The target is a tetratricopeptide repeat protein. The site of interest combines a helical surface, where hydrophobic side chains lie among glutamates, with the largely acidic tail at the end of the chain.

The target sequence is: MLTQESTKLQAFAMEMKKGFDLLQEGQYEEALRALKPFIELMRQGGAPHIRLFVSYGIAQFRTGDMEGFLETYGAVKEMKTKNDEEERLKSNLDQLFETLMSELEKEQDHP

The binder is an antibody Fv, which starts as: VH: QVQLQESGPGLVKPSETLSLTCTVSGFSVKLKLWHWVRQAPGKGLEWLGVILGKYYEKYNTPFTSRLTISVDTSKNQFSLKLSSVTAADTAVYYCARLLTRAPNHWGQGTLVTVSS VL: EIVLTQSPDFQSVTPKEKVTITCRASQSVGSNLHWYQQKPDQSPKLLIKHASTLESGIPSRFSGSGSGTDFTLTINSLEAEDAATYYCQQSKSKPLTFGQGTKLEIK

The predicted pose of the binder on its target:
């Protein structure tokens, strides 16, 4: 009943959920570490996962990883949405992108 | 201090590609918004587009099919290529960093003439 | 696209007089309106940012006012060196747009 594959799937699911919970709790650096393996796996397989990528992008933004956020946002923009929830998730990154652009337009040129 | 300097050929034949480079001194081109603006002789200023590294570009509507802006971080430069030029593309071309809270920076401008 | 319309297109002015240049936006830009001075064969020079904030190094005879769609650049006591073309520019949305320019000459 509990196969080696079933045990690995349970551990995989638990780790992804941990990453989402950490993000919801505002522990963005920890969320990045927890979600990164799943991001890497989905990129290798070419599998879109809007909730995962949006969550990762939010954590990148909140931790100041501007280049990482821009890479993640580019990937999310190319993903097709299936429902209103996924459209709402993509719009969260759109809002963060507009915030970033606004800040770059206001940036001071200090050494 | 930040300095911008345009370079490129001052004469381009019709139907060819206009190519200009802006060299940035004083800080990195990386993760900054960089603009091109032009001004035809005796005319007003026309915004051409903006670039943010490899991540974002926006071009003025008449130019979307002919204009490419790019950044070369290794040379600390950004560039403009405008294809299929006509006499209407004769202008002074400026590279610029247009900010609302920090010092506004423009290159000196370079005249490009499109003529046979 | 936000169209900026300046008035007047041209004005010939006696030194020491007050000059007023207007800029009207086709839709609200809030305070995202900036003013530039351009002398012949020179690049534009920022005078006023965010409608009313004087750029460092610009003489206090220059001032700006307005918000939304109606903006004014004022030169309170014109100097001979102020002969130039003046442009408004909005940064509310892309494409960035400039007014058509106002040329000031000295009588």
């Amino acid at each position: 009943m509990l196969t080696q594959e079933s045990t690995k799937l349970q551990a995989f699911a638990m780790e992804m959920k941990k990453g989402f919970d950490l993000l919801q709790e505002g522990q963005y650096e920890e969320a990045l570490r927890a979600l990164k393996p799943f991001i890497e796996l989905m990129r290798q397989g070419g599998a879109p996962h809007i909730r995962l990528f949006v969550s990762y992008g939010i954590a990148q933004f909140r931790t100041g990883d501007m280049e990482g956020f821009l890479e993640t946002y580019g990937a999310v923009k190319e993903m097709k949405t299936k429902n209103d929830e996924e459209e709402r998730l993509k719009s969260n990154l759109d809002q963060l992108f507009e915030t970033l652009m606004s800040e770059l337009e206001k940036e001071q040129d200090h050494p | 201090q930040v300095q911008l300097q345009e370079s490129g050929p001052g004469l381009v034949k019709p139907s060819e590609t206009l190519s200009l480079t802006c060299t940035v001194s004083g800080f990195s081109v990386k993760l900054k918004l960089w603009h091109w603006v032009r001004q035809a002789p005796g005319k007003g200023l026309e915004w051409l587009g903006v670039i943010l590294g490899k991540y974002y570009e926006k071009y003025n509507t008449p130019f979307t099919s002919r204009l490419t802006i790019s950044v070369d971080t290794s040379k600390n430069q950004f560039s403009l290529k405008l294809s299929s030029v006509t006499a209407a593309d004769t202008a002074v071309y400026y590279c610029a960093r247009l900010l609302t809270r920090a010092p506004n920076h423009w290159g000196q401008g370079t005249l490009v003439t499109v003529s046979s | 696209e936000i169209v900026l319309t300046q008035s007047p297109d041209f004005q010939s002015v006696t030194p020491k007089e007050k000059v007023t240049i207007t800029c009207r936006a086709s839709q609200s830009v809030g305070s995202n309106l900036h003013w530039y001075q351009q002398k012949p064969d020179q690049s534009p020079k920022l005078l006023i940012k965010h409608a009313s904030t004087l750029e460092s190094g610009i003489p206090s005879r220059f001032s700006g006012s307005g918000s939304g769609t109606d903006f004014t650049l004022t030169i309170n006591s014109l100097e001979a060196e102020d002969a130039a073309t003046y442009y408004c520019q909005q940064s509310k949305s892309k494409p960035l747009t400039f007014g058509q320019g106002t040329k000031l000459e000295i009588k």

Numbering runs sequentially along each chain, not by an antibody scheme. Binder residues are marked HC (heavy chain) or LC (light chain), and unmarked residues belong to the target. Every structure and outcome here is a computational prediction, with no assay behind it.

In the starting model, HC Leu31, HC Leu33, HC Leu52, HC Tyr55 and HC Tyr56 cover the helices, while CDR-H3 lies along the tail. Basic side chains pair with the target's acids around them. Each candidate is built on, and compared with, the best design so far, called the template.

With HC L33F/Y55F, predicted affinity decreases. In CDR-H1, HC Phe33 meets Met101, Leu104 and Glu105 just as leucine does. In CDR-H2, HC Phe55 keeps its packing but lacks the hydroxyl that bonds to Glu67. HC Lys32 also loses Glu107, and either replacement could be responsible for the decline.

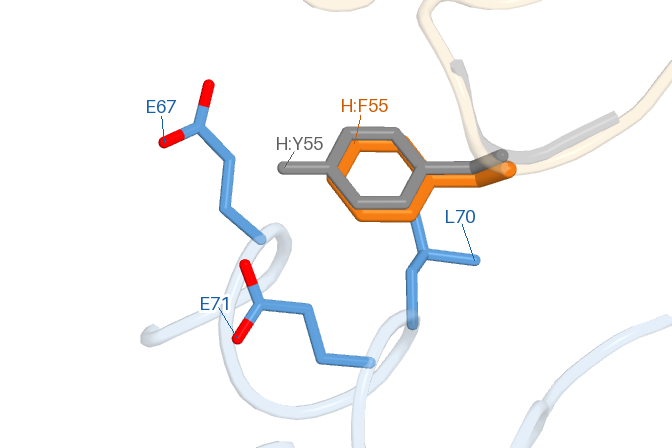
HC Y55F beside Glu67, Leu70 and Glu71, with the old side chain in gray, the new one in orange and target residues in blue. Only one of the repeated predictions is pictured each time, with dashes for its possible hydrogen bonds; the discussion ignores those that don't recur across predictions.

HC Y56W/T100H comes out about level with the template. The tryptophan in CDR-H2 covers Phe97 and Met101 as tyrosine does, and the histidine in CDR-H3 only grazes Glu105, like the threonine before it. HC Lys32 loses Glu107 here too, at no evident cost.

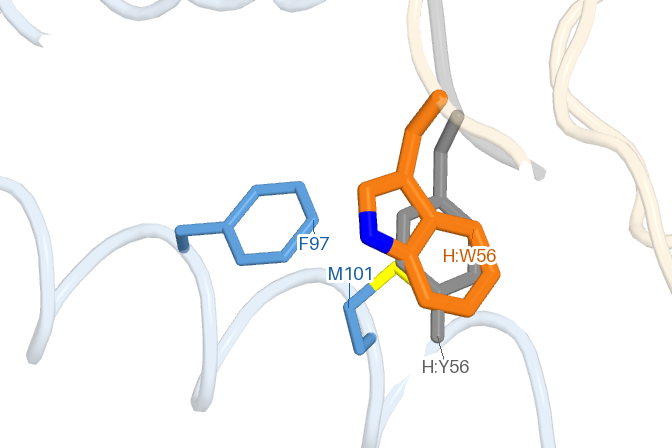
HC Y56W with the target's Phe97 and Met101.

On its own, HC Y56W leaves predicted affinity essentially unchanged. The larger ring has the same partners, and HC Thr100 picks up a hydrogen bond to the Glu105 backbone. This hydrophobic patch seems to accept either aromatic side chain.

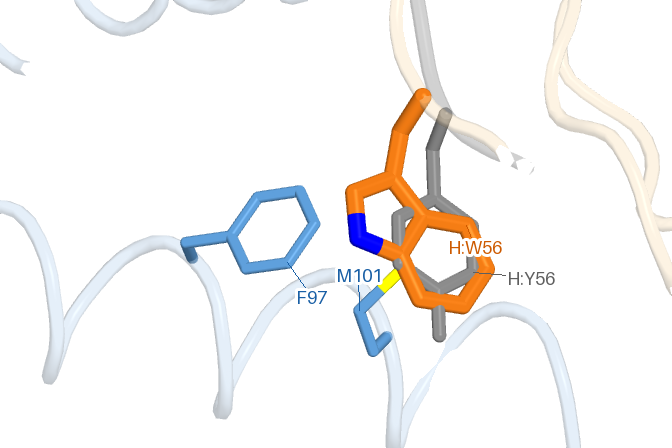
The single replacement HC Y56W next to Phe97 and Met101.

Reversing a CDR-H3 charge with HC R101D makes little difference to the prediction. Aspartate still rests against Lys106 and removes the close approach of like charges, but the backbone hydrogen bond with Gln108 disappears, as does the link from HC Lys32 to Glu107. The gain and losses may cancel.

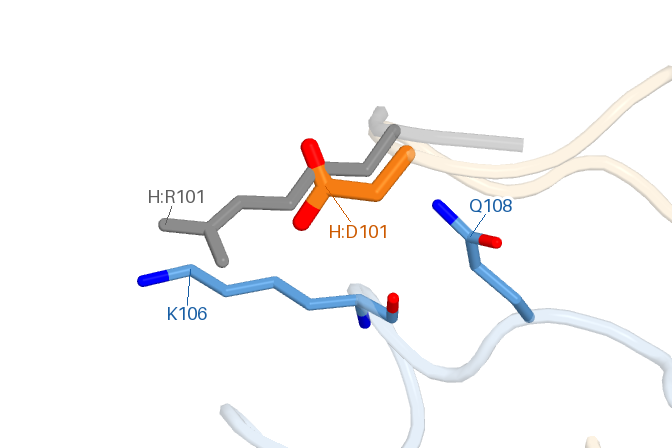
HC R101D near Lys106 and Gln108.

HC L31V/R97E comes out far behind in the prediction. No reliable bound arrangement emerges, so only the old contacts offer clues. HC Leu31 sits against Met66 and Glu67, and HC Arg97 forms salt bridges with Glu107 and Asp109. A glutamate facing those acids would probably be repelled, though the shorter valine may also cost packing.

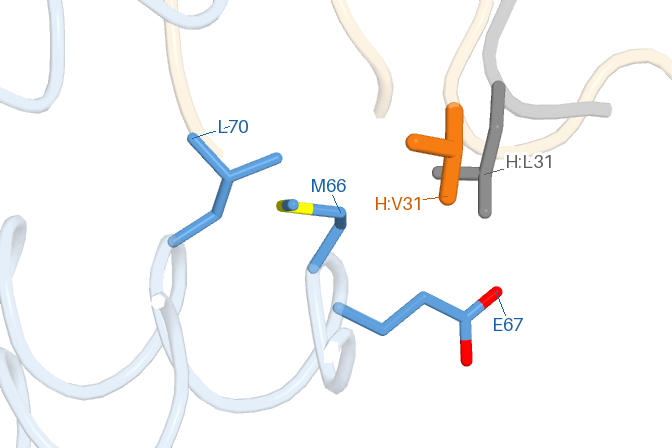
HC L31V with Met66, Glu67 and Leu70.

Predicted affinity holds roughly steady with HC Y56D/R101K. The aspartate touches Phe97 but not Met101, while the lysine stays against Lys106 without the hydrogen bond to Gln108. HC Leu33 loses Met101 and HC Lys32 loses Glu107. The contacts do not explain why this thinner interface fares as well.

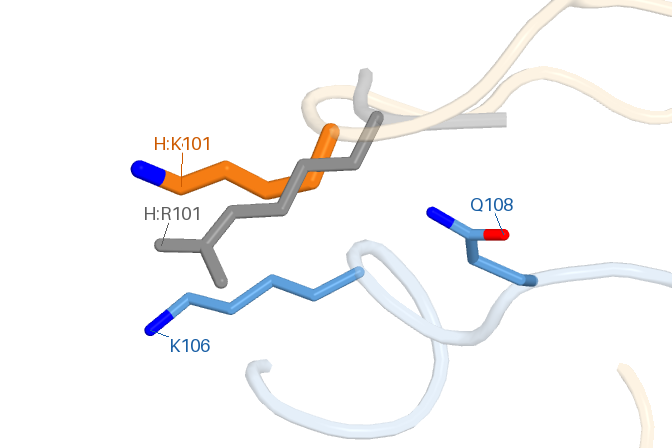
HC R101K alongside Lys106 and Gln108.

HC F27H, in CDR-H1, roughly ties with the template. Histidine keeps the contact with Asp109 and reaches His110, hydrogen bonding to its backbone, while the salt bridge from HC Lys32 to Glu107 drops out. Extra contact so near a potentially mobile chain end may be worth little.

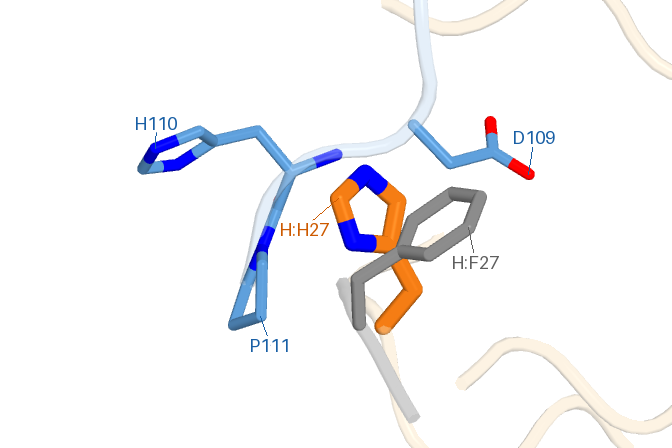
HC F27H beside Asp109, His110 and Pro111.

For HC K30G/K54N, predicted affinity decreases sharply, and the binder cannot be placed with confidence. In the template, HC Lys30 pairs with Glu67 and HC Lys54 with Glu71. Removing both positive charges plausibly weakens the attraction to this acidic helix, although their separate roles are unresolved.

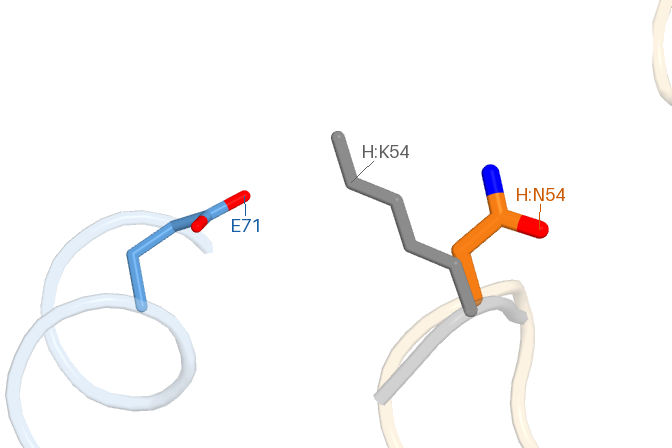
HC K54N and Glu71, with the candidate laid onto the template's pose.

HC L31N/L99Y falls far behind in the prediction, with no dependable model of the complex. Asparagine puts a polar amide where leucine meets Met66 and Glu67, and tyrosine adds bulk where HC Leu99, in CDR-H3, meets Glu105. Lost hydrophobic contact, crowding or both could be at work.

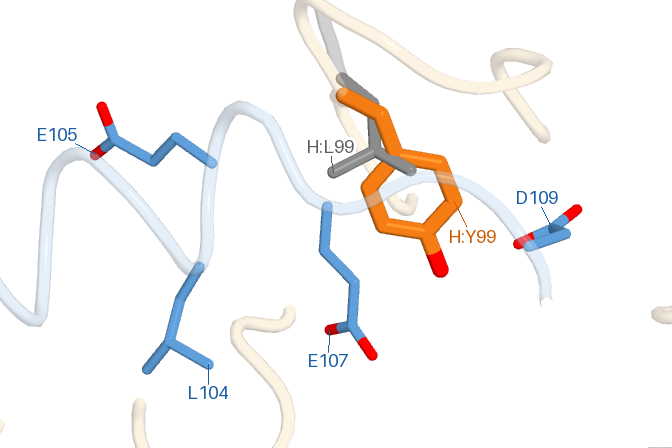
HC L99Y among Leu104, Glu105, Glu107 and Asp109.

With HC F27V/L99V, predicted affinity increases, and this candidate becomes the template. HC Val27 gives up Asp109, while HC Val99 still touches Glu105. HC Arg101 gains a main-chain hydrogen bond with the Lys106 backbone, and HC Lys32 loses its salt bridge. Smaller side chains may let CDR-H3 settle against the target's backbone, but neither valine can be credited alone.

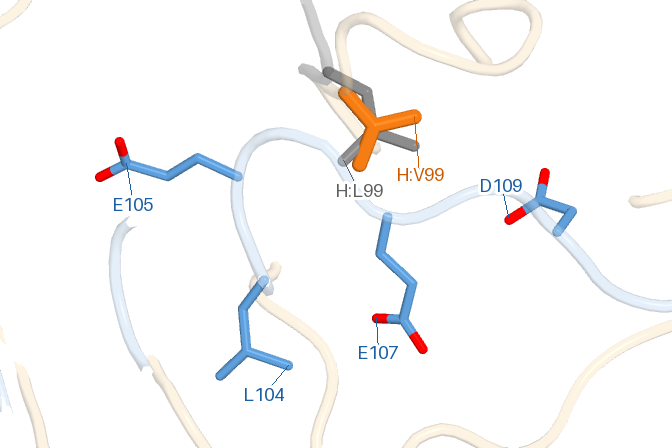
HC L99V among Leu104, Glu105, Glu107 and Asp109.

HC K30R comes out ahead in the prediction and is carried forward. In the template it is built on, HC Lys30 no longer holds a steady contact, and arginine restores the salt bridge to Glu67. Its longer reach and broad guanidinium group probably suit that carboxylate. The gain comes even though HC Tyr55 loses hydrogen bonds to Glu67 and Glu71, which suggests those are dispensable.

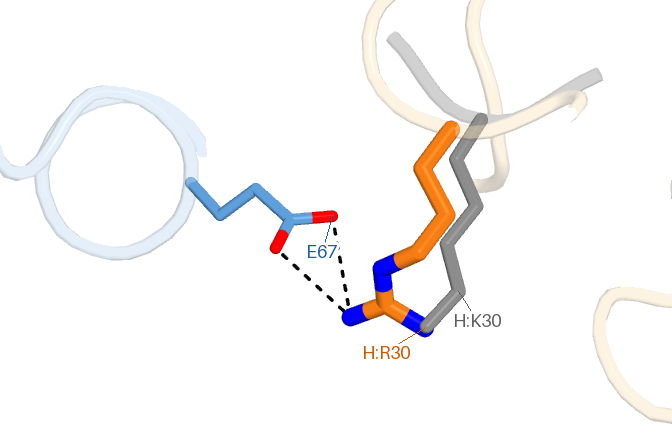
HC K30R and the target's Glu67.

The pair HC G53Q/N104T increases predicted affinity, and both replacements join the template. Where glycine offers no side chain, HC Gln53 extends from CDR-H2 to hydrogen bond with Glu67. HC position 104, in CDR-H3, has no lasting target contact before or after. The new bond is the visible explanation, but an indirect effect of threonine remains possible.

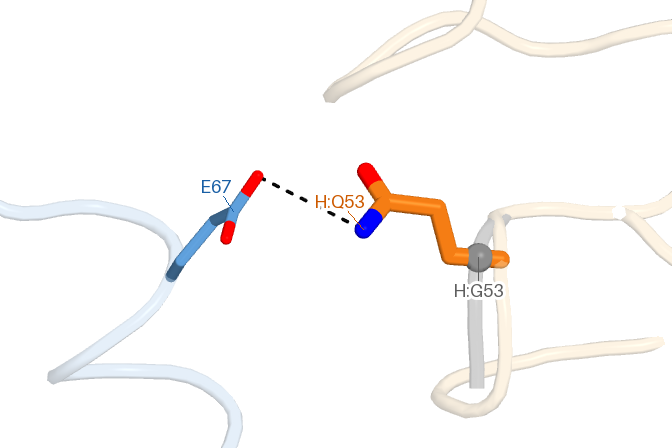
HC G53Q and the target's Glu67.

HC Y56W/T100E/A102R moves ahead in the prediction and becomes the template. HC Trp56 stays on Phe97 and Met101. HC Glu100 keeps a main-chain hydrogen bond with Glu105 and adds contact with the oppositely charged Lys106, while HC Arg102 gives up alanine's contact with Gln108.

Their neighbors adjust as well. HC Arg97 trades its salt bridge with Glu107 for a bond to that residue's backbone and, along with framework residue HC Val2, settles against Asp109. HC Arg101 loses both its backbone bond and its charge conflict with Lys106. Since tryptophan alone is neutral in the starting design, the CDR-H3 replacements may matter more, but nothing isolates them.

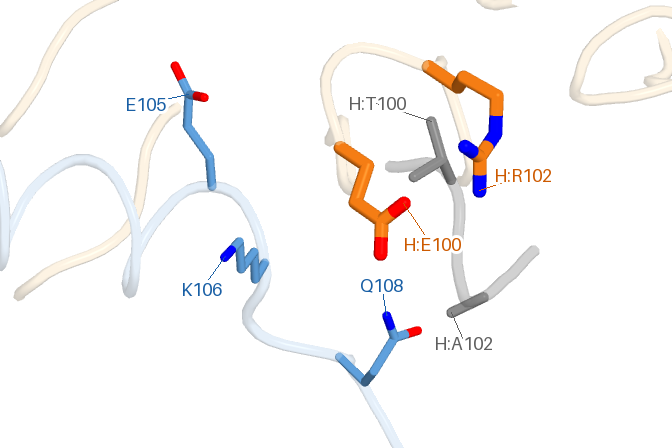
HC T100E/A102R with Glu105, Lys106 and Gln108, the old binder laid onto the new pose.

HC L31F/E100D brings a large decrease in predicted affinity. Phenylalanine touches Glu67 and Leu70 but leaves Met66, and the hydrogen bonds from HC Gln53 to Glu67 and HC Arg97 to Glu107 vanish. Aspartate preserves the glutamate's contacts, so a poorly fitting ring at HC position 31 is the likelier cause.

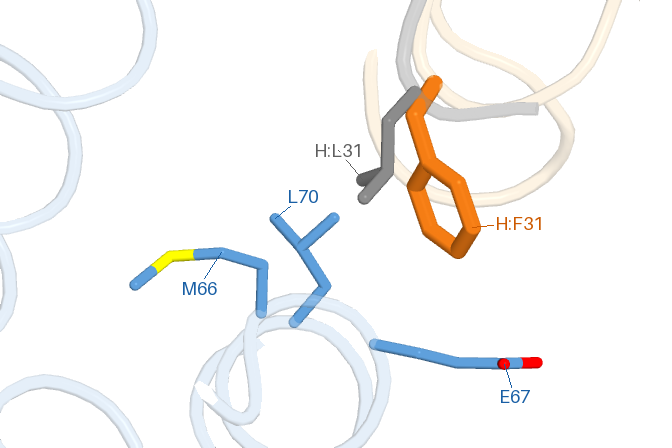
HC L31F with Met66, Glu67 and Leu70.

HC W56F/V99K comes out behind in the prediction. Phenylalanine retains Phe97 and Met101, but where HC Val99 now nestles against Glu107, lysine only brushes Glu105, Lys106 and Glu107. HC Arg97 loses its bond to the Glu107 backbone and its packing against Asp109, although HC Tyr55 regains a bond to Glu71. The long lysine may unsettle the loop despite its complementary charge.

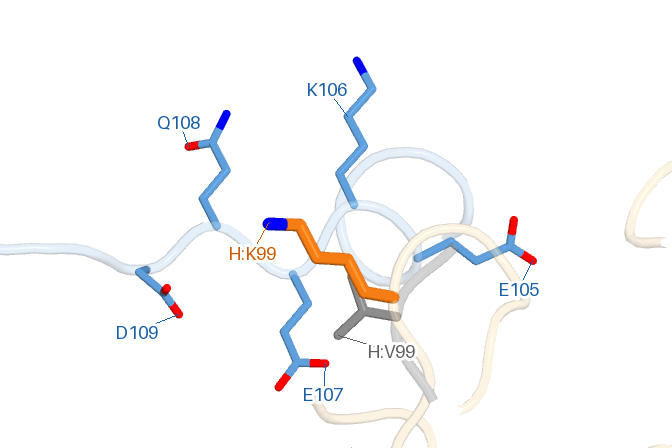
HC V99K along the target's stretch from Glu105 to Asp109.

Predicted affinity decreases steeply with HC W56I/H105Y. Isoleucine reaches Phe97 but not Met101, and the tyrosine in CDR-H3 skims Asp109 as histidine does. Meanwhile HC Lys32, which pairs with Glu107 again in the template, lets go of it, as do HC Arg97 and HC Val99. Because losing Met101 is tolerated in the earlier HC Y56D candidate, this wider release of Glu107 may matter more.

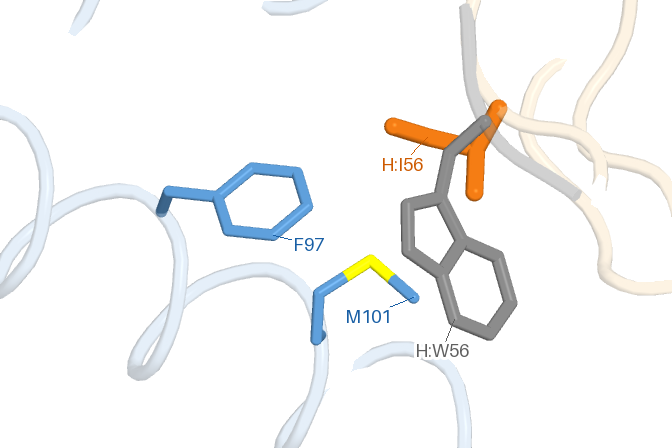
HC W56I next to Phe97 and Met101.

HC K32S/R97P lands far behind in the prediction and yields no trustworthy binding geometry. The replacements remove the side chains that form salt bridges with Glu107 and Asp109, and proline may distort the base of CDR-H3. Other candidates lose the HC Lys32 bridge without harm, which points tentatively to the arginine.

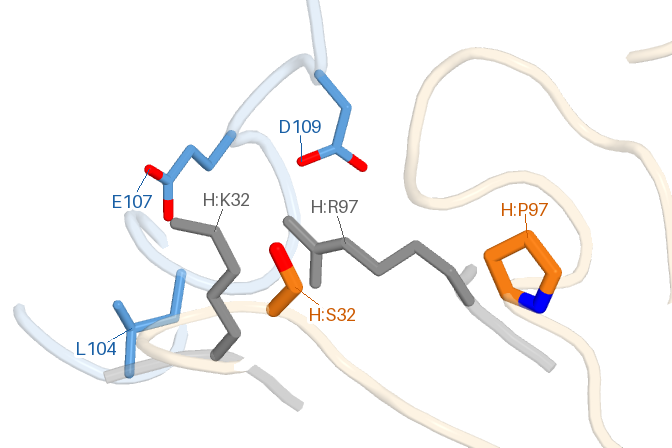
HC K32S/R97P with Leu104, Glu107 and Asp109, the candidate laid onto the template's pose.

With HC R30N/Q53N, predicted affinity decreases greatly. Both asparagines make only glancing contact with Glu67, in place of a salt bridge and a hydrogen bond. HC Leu31 also loses Met66, HC Lys54 its bridge to Glu71, and HC Arg97 its bond to Glu107. Short, neutral amides appear unable to hold this edge of the interface.

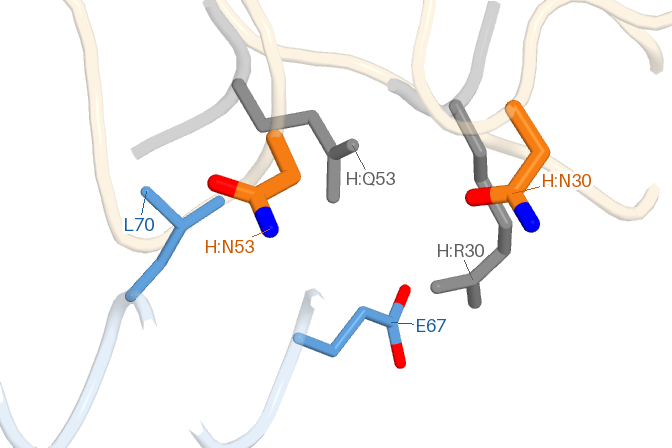
HC R30N/Q53N beside Glu67 and Leu70.

The best design overall carries HC F27V/K30R/G53Q/Y56W/L99V/T100E/A102R/N104T. It comes out far ahead of the start in the prediction, with a confidently modelled interface.

Its sequence is: VH: QVQLQESGPGLVKPSETLSLTCTVSGVSVRLKLWHWVRQAPGKGLEWLGVILQKYWEKYNTPFTSRLTISVDTSKNQFSLKLSSVTAADTAVYYCARLVERRPTHWGQGTLVTVSS VL: EIVLTQSPDFQSVTPKEKVTITCRASQSVGSNLHWYQQKPDQSPKLLIKHASTLESGIPSRFSGSGSGTDFTLTINSLEAEDAATYYCQQSKSKPLTFGQGTKLEIK

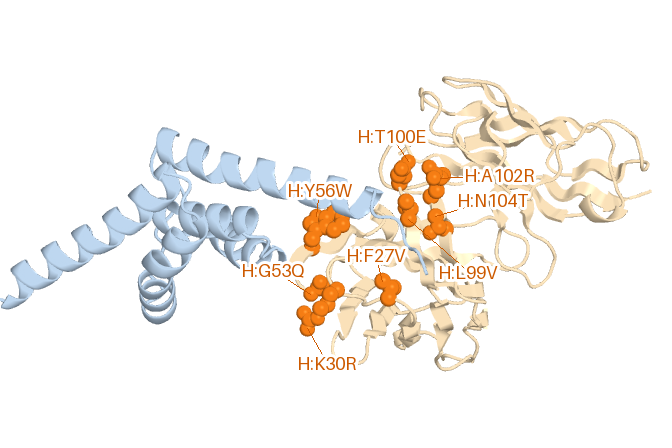
The whole final complex, with the target in pale blue, the binder in pale orange and side chains that differ from the start as orange spheres.

Against this target, the predictions favor hydrophobic packing bordered by long side chains that reach the acids. HC Leu31 covers Met66, while HC Leu33, HC Leu52, HC Tyr55 and HC Trp56 share Leu70, Phe97, Met101 and Leu104. HC position 56 is permissive in the starting design, but both later candidates that drop tryptophan fall behind. On the acidic helix, the favored arrangement is HC Arg30 and HC Gln53 on Glu67, with HC Lys54 on Glu71.

Toward the tail, the predictions favor HC Arg97 on Asp109 and the Glu107 backbone, with a compact HC Val99 nearby. HC Lys32 pairs with Glu107, HC Arg101 and LC Lys94 pair with Glu105, and an acid fits at HC position 100 beside Lys106.

The predictions argue against replacing HC Leu31, putting long or bulky residues at HC position 99, shortening the partners of Glu67, or stripping positive charge from HC positions 30, 54 and 97. Each of those warnings comes from paired replacements, so it is firmer for the combination than for any single position.